# Nanobody variants against a nucleotidyl transferase domain protein

The target is the polymerase nucleotidyl transferase domain-containing protein from *Micromonospora* sp. TSRI0369.

Target sequence: MTISGMKRQRAALLVEQFLERLDQLQDEWPLRLVTEVCVFGSFARGAPEPADVDLDIEFDGTDWQFASERAQALSAGRDPHGDLRRPLVGRTRGCQLVYNMRARADFDLTLL

Starting nanobody, numbered sequentially along the chain: EVQLVESGGGLVQAGGSLRLSCVASGITIEGFQMAWYRQPPGNERDWVATIHSDDTEYADSVKGRFTVSRDNAKNTLYLQMNSLEPEDTATYYCWDPDLNIWGQGTLVTVSS

The two are predicted to dock like this:
Amino acid sequence: MTISGMKRQRAALLVEQFLERLDQLQDEWPLRLVTEVCVFGSFARGAPEPADVDLDIEFDGTDWQFASERAQALSAGRDPHGDLRRPLVGRTRGCQLVYNMRARADFDLTLL
Amino acid sequence: EVQLVESGGGLVQAGGSLRLSCVASGITIEGFQMAWYRQPPGNERDWVATIHSDDTEYADSVKGRFTVSRDNAKNTLYLQMNSLEPEDTATYYCWDPDLNIWGQGTLVTVSS
């Protein structure tokens, strides 16, 4: 069964809100590690009713403090990227987040 | 297509050993966080082990008995399970937390 998408205007609003939050918080830990954000998937290809807004958050994965925090979250059964995700999207539905995809997969990423 | 496929599960007597494999396709796993989880019958998924670069961490219940490793040339994550106990009976999953990709799981049954 295919889930109906959202209107493109709503998807664009989600991206706009995401970028506004990032701008407000980019000097705070750990968001200061974010180096770029990209869109991909149906929204990035111009779909009029994308199922989701797919976002790739690129961040400095070599930072030892954040690597330790992510490992600790995993060992506690928690989302290792929660400190990036929660400030940027909170409880908002419609965004699907992945992290550091540029180096790992041959996806068509559009820089925001 | 991006996917994780676990294999190597089966029926084993208590005290025995198994090695599980998780083959990644469409993404590289070298240098990135990967985790093993398990879901005992009728229970929630529990964290088992994490690997990040050369560092590994284990749940207390498996420490000393289980070892995570990977073969970067084969793009494969391994879980070596020794001294198996009936309480290790579960479906075992590998997980890529950066991309939020789970495998479909492989069943391990430990009999007395």

The structures and binding effects below are computed, by scoring modelled interfaces, and none is measured.

## 1. T to N at position 28, D to Y at position 55, E to F at position 57

Carrying T to N at position 28, D to Y at position 55 and E to F at position 57, the binder is probably a much stronger binder than the starting design. This variant becomes the current lead.

Position 28 is in CDR1, where T28 makes backbone hydrogen bonds to the target's R104 and packs against it; N28 keeps all of that. The other two are in CDR2. D55 has no steady target contact, while Y55 packs on the target's W64. E57 only grazes A71 and S75, while F57 packs on A67, S68 and A71. Swapping two acidic side chains for aromatic ones plausibly suits this largely apolar patch, but the three mutations arrive together, so none can be credited alone.

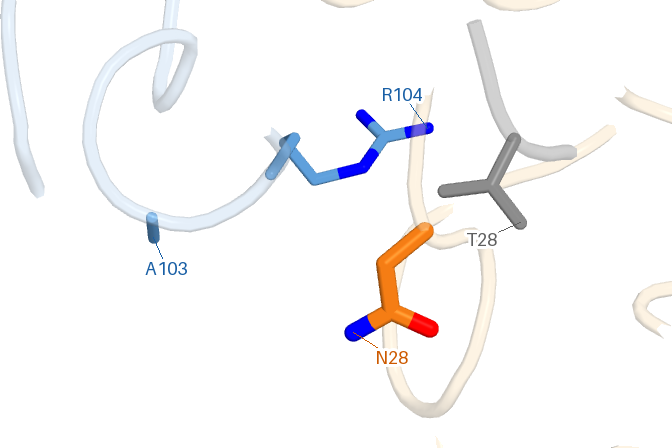
T to N at position 28, with the old side chain in gray, the new one in orange and the target's A103 and R104 in blue. Each close-up shows one of several predicted models, with close polar atoms joined by dashes; the discussion ignores those that don't recur across predictions.

## 2. F to N at position 57

F to N at position 57 — predicted call: worse. The current lead keeps F57.

In the lead, this CDR2 side chain packs on the target's A67, S68 and A71. N57 is smaller and polar, and it manages only a light touch on S75. The binder's D98, over in CDR3, picks up packing on the target's H81, but that doesn't make up the difference in the prediction. The likely reason is the loss of apolar contact with the two alanines.

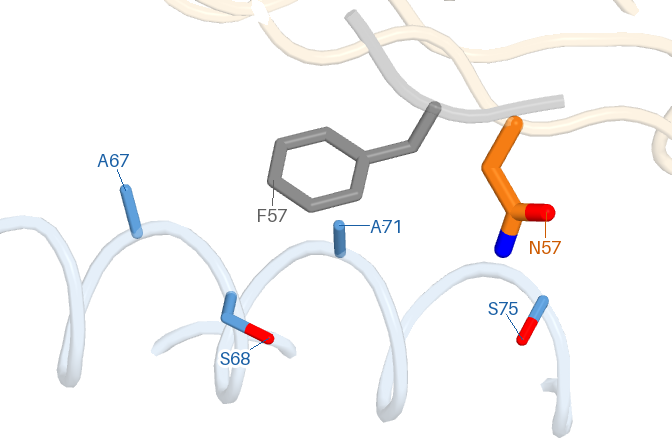
F to N at position 57, shown with the target's A67, S68, A71 and S75.

## 3. H to V at position 52

Basically, H to V at position 52 pushes predicted binding upward, and by a large margin. The variant becomes the current lead.

H52 is in CDR2 and looks busy: it hydrogen-bonds to R70 and to the backbone of G61 on the target, and packs on G61, A67 and R70. V52 gives up both hydrogen bonds and keeps only the packing on A67. Meanwhile the binder's Y55 gains a side-chain hydrogen bond to the backbone of T62 and new packing on A67. A small apolar side chain probably sits more comfortably beside A67, and the better-engaged Y55 may contribute too. Counting hydrogen bonds at position 52 alone would suggest the opposite result.

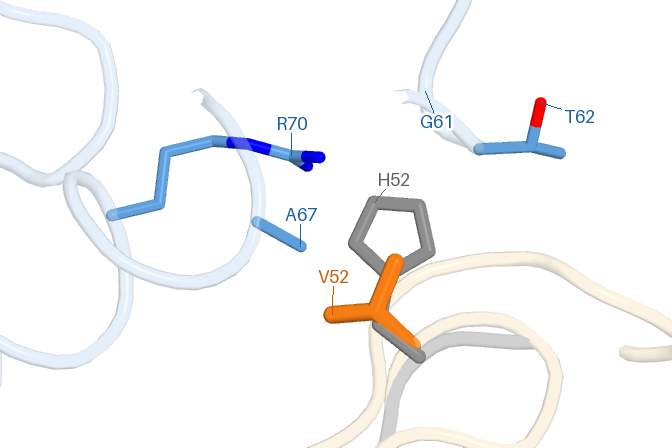
H to V at position 52, shown with the target's G61, T62, A67 and R70.

## 4. S to T at position 53

Incorporating S to T at position 53 is not expected to alter affinity. The current lead stays as it is, with S53.

This CDR2 residue packs on the target's T62 before and after the mutation. Threonine keeps serine's hydroxyl and adds one methyl group, which brings no new contact in the model. A change this small, with the same neighbour, plausibly leaves little to gain or lose.

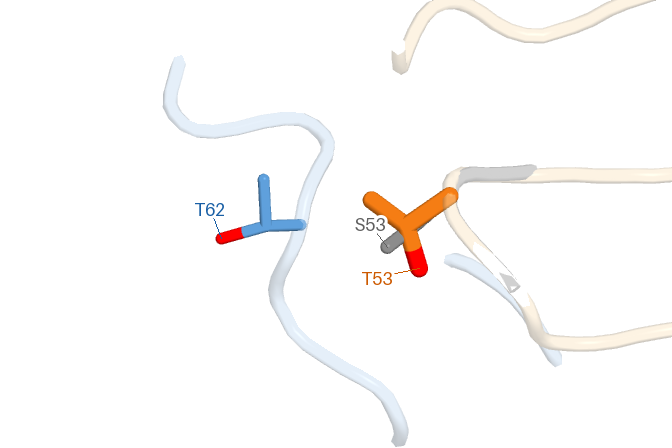
S to T at position 53, shown with the target's T62.

## 5. P to Q at position 97

The P to Q mutation at position 97 spares predicted affinity for the target. With nothing gained overall, the current lead keeps P97.

P97 is in CDR3 and only brushes the target's P80 and H81; Q97 packs on both. Next to it, D98 gains a hydrogen bond to N100 and packing on the same residue. Against that, the binder's V2 and I27 lose their packing on F107, and T50 loses its packing on L74. The local gains and the scattered losses may roughly cancel.

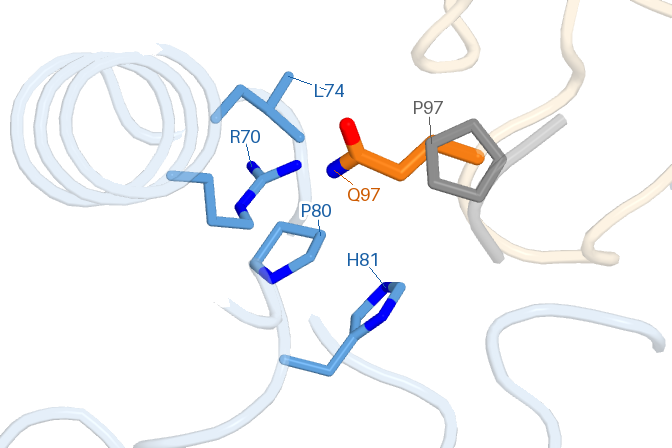
P to Q at position 97, shown with the target's R70, L74, P80 and H81.

## 6. T to N at position 50, F to W at position 57, L to R at position 99

Carrying T to N at position 50, F to W at position 57 and L to R at position 99, the binder is probably a much weaker binder than the current lead, which stays unchanged.

In CDR2, N50 keeps T50's packing on the target's L74 and adds A71, while W57 holds S68 and A71 but loses A67. In CDR3, L99 packs on M101 and R104, whereas R99 barely reaches either. Elsewhere, V2 and I27 come away from F107, and Y55 drops its hydrogen bond to the backbone of T62. Placing a positive R99 near the target's positive R104 is a plausible cost, but the mutations are not separated, so the blame can't be assigned.

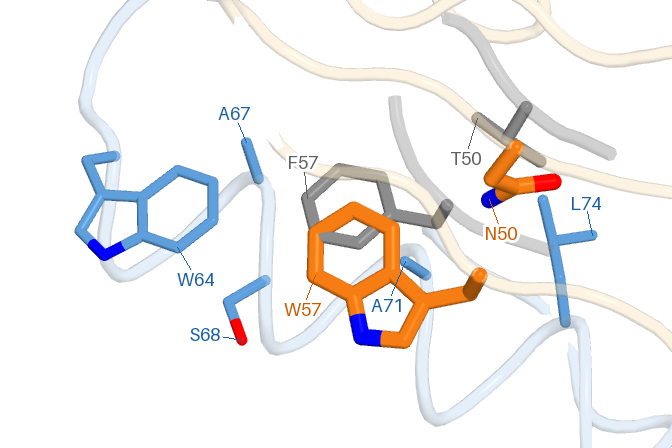
T to N at position 50 and F to W at position 57, shown with the target's W64, A67, S68, A71 and L74.

## 7. Q to Y at position 33, F to Y at position 57, W to L at position 95

Q to Y at position 33, F to Y at position 57 and W to L at position 95 — predicted call: much worse. The current lead stands.

Y33, in CDR1, improves on Q33's light touches: it packs on the target's R70 and L74 and hydrogen-bonds to the backbone of R70 and A71. Y57, in CDR2, keeps only A71 of F57's three partners. W95, in CDR3, packs on L74 and P80, and L95 has no steady contact at all. Y55 also loses its hold on T62 and A67. The lost apolar contact probably outweighs what Y33 gains, though this variant can't show which mutation does the damage.

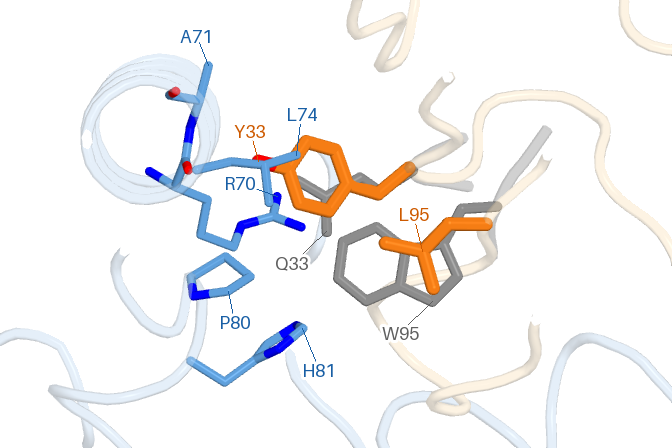
Q to Y at position 33 and W to L at position 95, shown with the target's R70, A71, L74, P80 and H81.

## 8. L to Y at position 99

Basically, L to Y at position 99 pushes predicted binding downward. The current lead keeps L99.

L99 is in CDR3, packing on the target's M101 and R104. Y99 stays on M101, leaves R104, and reaches V98 and F107 instead. The binder's I27 moves its packing from F107 to M101, and D98 forms a salt bridge with R104. On paper that is a fair exchange, so the contacts don't really explain the decline; the bulkier, more polar side chain may simply fit less well here.

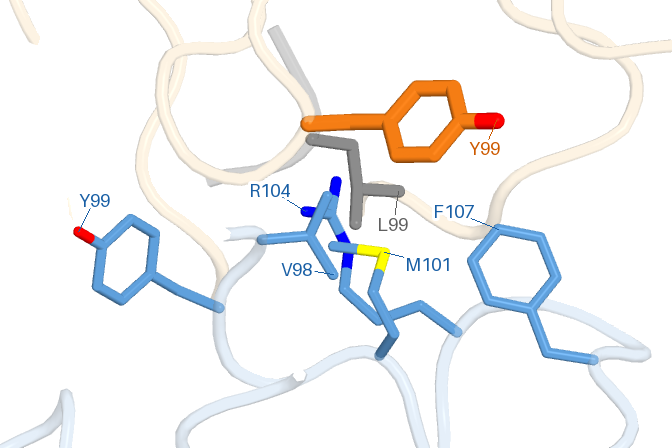
L to Y at position 99, shown with the target's V98, Y99, M101, R104 and F107.

## 9. M to D at position 34

Incorporating M to D at position 34 is predicted to reduce affinity, and heavily. The current lead keeps M34.

M34, in CDR1, hardly touches the target's R104. D34 forms a salt bridge with R104, and the binder's D98 gains one too. Yet I27 loses its packing on F107, L99 loses its packing on R104, and Y55 loses its hydrogen bond to the backbone of T62. The lead already has D96 paired with R104, so further negative charge there probably adds little, while an apolar side chain is given up.

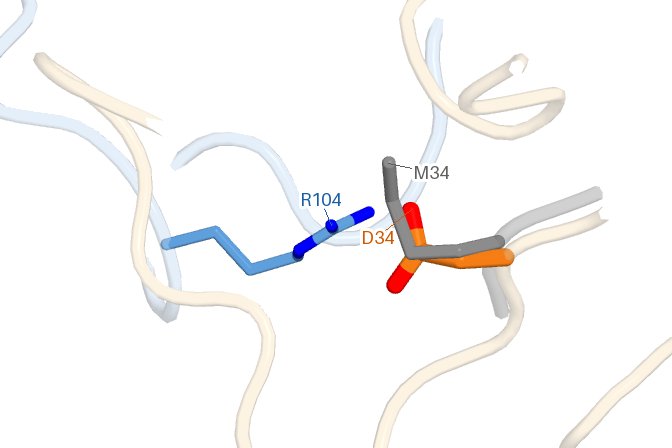
M to D at position 34, shown with the target's R104.

## 10. N to E at position 28

The N to E mutation at position 28 compromises predicted affinity for the target. The current lead keeps N28.

The backbone hydrogen bonds from this CDR1 position to the target's R104 survive, but the packing on R104 goes. Despite its negative charge, E28 makes no salt bridge with that arginine in the model. I27 and L99 also lose packing on R104, and Y55 loses its hydrogen bond to T62, while D98 gains a salt bridge with R104. The weaker packing around R104 is the likeliest reason.

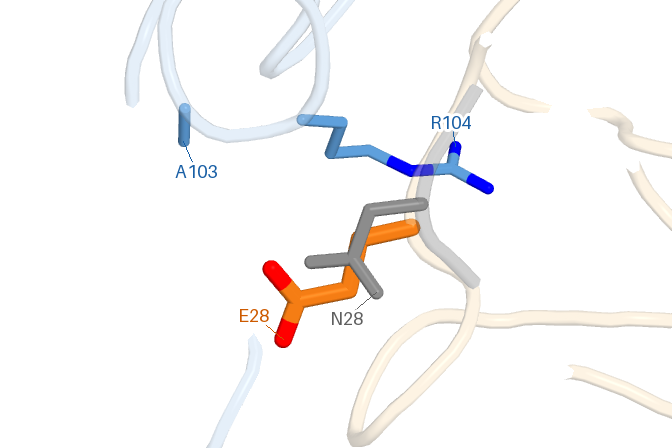
N to E at position 28, shown with the target's A103 and R104.

## 11. D to T at position 96

Carrying D to T at position 96, the binder is probably a much weaker binder than the current lead, which keeps D96.

D96 is in CDR3 and forms a salt bridge with the target's R104. T96 has no charge to offer and no steady target contact, and the whole modelled binder shifts on the target. V2 and I27 lose their packing on F107, and I27 leaves R104 as well. Losing the charge pair is the natural explanation.

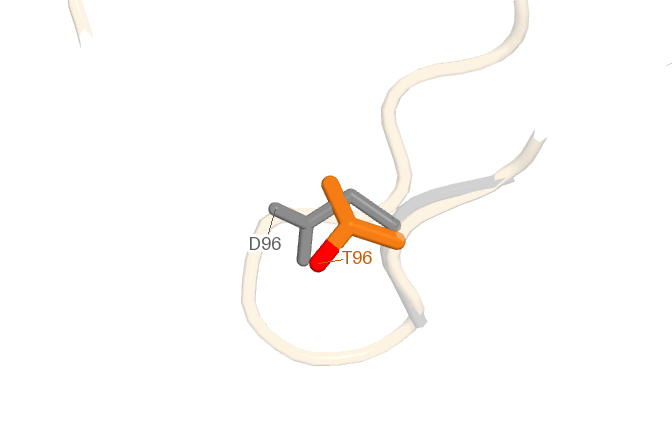
D to T at position 96, with the old binder laid onto the new pose and no target residue close enough to be drawn.

## 12. F to V at position 57

F to V at position 57 — predicted call: much worse. F57 stays in the current lead.

V57 is still apolar, but in CDR2 it reaches only the target's A71, where F57 also covers A67 and S68. T50 and Y55 add packing on A71, and Y55 on S68, partly filling in. In return Y55 loses its hydrogen bond to the backbone of T62, W47 leaves L74 and I27 leaves R104. Apolar character alone seems insufficient here; the size of the aromatic ring probably matters.

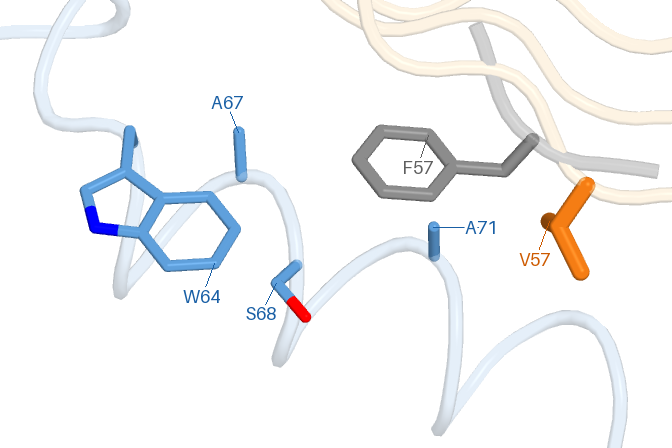
F to V at position 57, shown with the target's W64, A67, S68 and A71.

## 13. F to W at position 32

Basically, F to W at position 32 pushes predicted binding downward. The current lead keeps F32.

This CDR1 residue packs on the target's N100 and R104. W32 keeps both and adds A103, and D98 gains a salt bridge with R104. The losses are elsewhere: I27 comes off R104 and F107, and Y55 gives up its hydrogen bond to T62. The larger ring may crowd its surroundings, costing more than its extra contact brings.

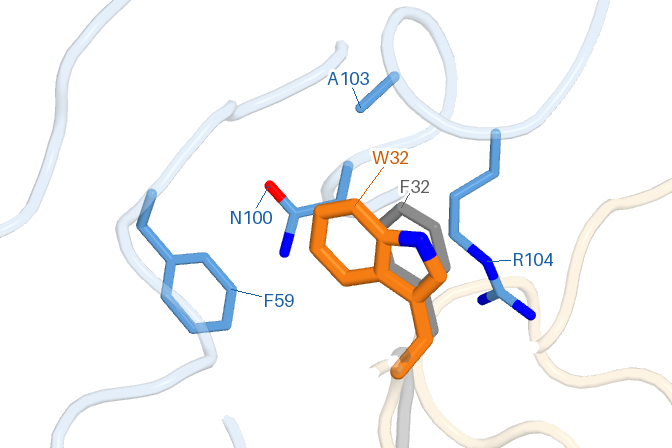
F to W at position 32, shown with the target's F59, N100, A103 and R104.

## 14. D to Y at position 98

Incorporating D to Y at position 98 is predicted to reduce affinity by a wide margin. The current lead keeps D98.

D98, in CDR3, hydrogen-bonds to the target's H81, pairs backbone to backbone with Y99, and packs on Y99. Y98 packs more widely, on H81, Y99, N100, M101 and R104, but both hydrogen bonds are gone. V2 and I27 also lose their packing on F107. The specific polar contacts probably count for more here than broad aromatic packing.

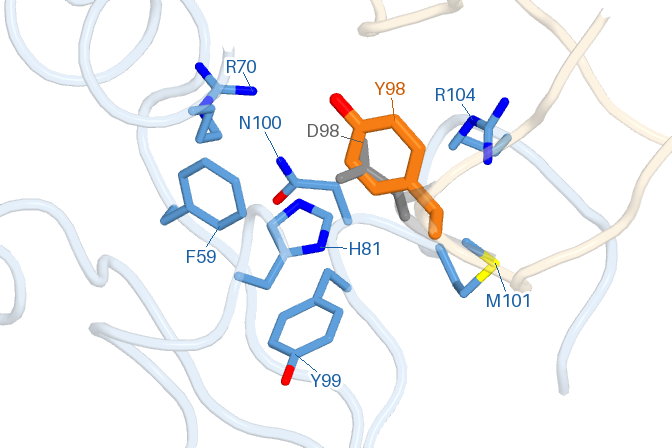
D to Y at position 98, shown with the target's F59, R70, H81, Y99, N100, M101 and R104.

## 15. F to L at position 57

The F to L mutation at position 57 strongly compromises predicted affinity for the target. The current lead keeps F57.

L57 packs on the target's A71 and S75 but gives up A67 and S68. As with V57, Y55 shifts onto S68 and A71 and loses its hydrogen bond to T62; this time it leaves A67 too. Leucine is apolar and fairly large, so what it most plainly lacks is the flat aromatic ring.

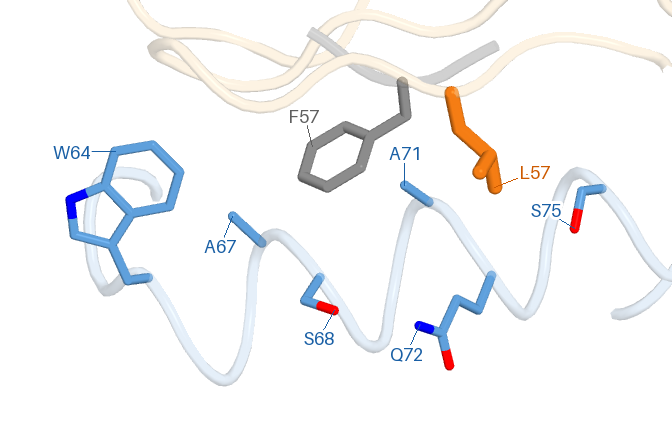
F to L at position 57, shown with the target's W64, A67, S68, A71, Q72 and S75.

## 16. Q to F at position 33

Carrying Q to F at position 33, the binder is probably a stronger binder than the current lead, so F33 is carried forward.

Q33, in CDR1, only skims the target's R70, L74, P80 and H81. F33 packs firmly on all four, at the cost of T50's packing on L74. An apolar aromatic ring plausibly suits L74 and P80 better than a polar amide does.

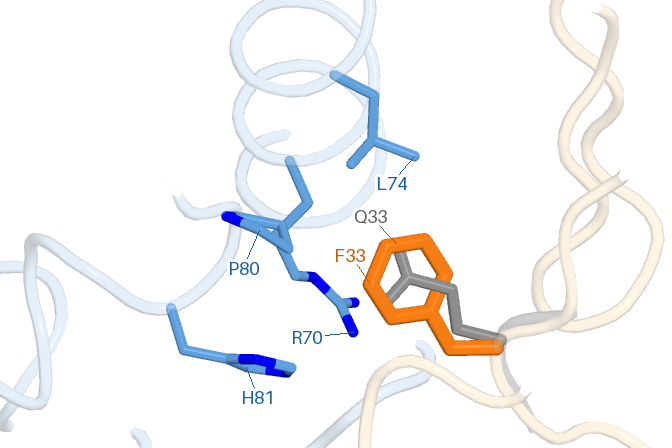
Q to F at position 33, shown with the target's R70, L74, P80 and H81.

## The best design

The last variant is the best overall, with a large predicted gain over the start. It carries N28, F33, V52, Y55 and F57.

Final nanobody: EVQLVESGGGLVQAGGSLRLSCVASGINIEGFFMAWYRQPPGNERDWVATIVSDYTFYADSVKGRFTVSRDNAKNTLYLQMNSLEPEDTATYYCWDPDLNIWGQGTLVTVSS

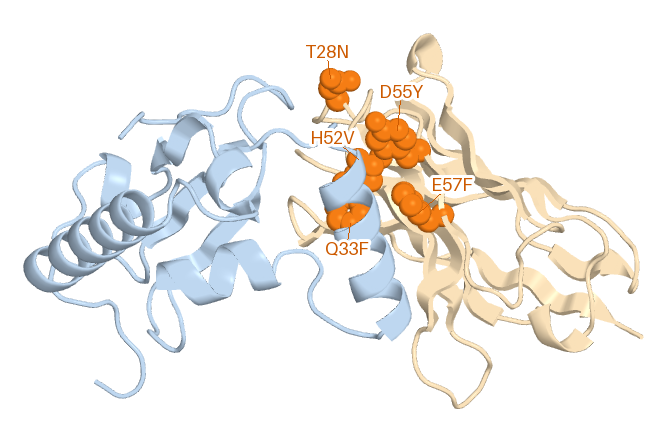
The whole final complex, with the target in pale blue, the binder in pale orange and the side chains that differ from the start as orange spheres.

## What this target wants from a binder

The predictions favor an apolar, aromatic-rich CDR2 against the target's W64, A67, S68 and A71. Position 57 wants phenylalanine: N, V and L all lose there, while W and Y are tried only in company. V52 beats histidine beside A67. Y55 looks useful on W64, A67 and T62, though it is never tested alone.

In CDR1, F33 suits the patch of R70, L74, P80 and H81, and F32 is preferred to tryptophan. N28 is preferred to glutamate, but its advantage over the original threonine is unproven. Position 34 should not be aspartate.

In CDR3, D96 answers the positive R104, and D98 holds H81 and Y99. L99 is preferred to tyrosine. W95 probably helps on L74 and P80, but its replacement comes with other changes. Positions 53 and 97 tolerate the mutations tried.

What to avoid is trading these anchors for a higher contact count. Extra acid near R104 does not help at positions 28 or 34, and several weaker variants gain a salt bridge from D98 to R104 without being rescued by it.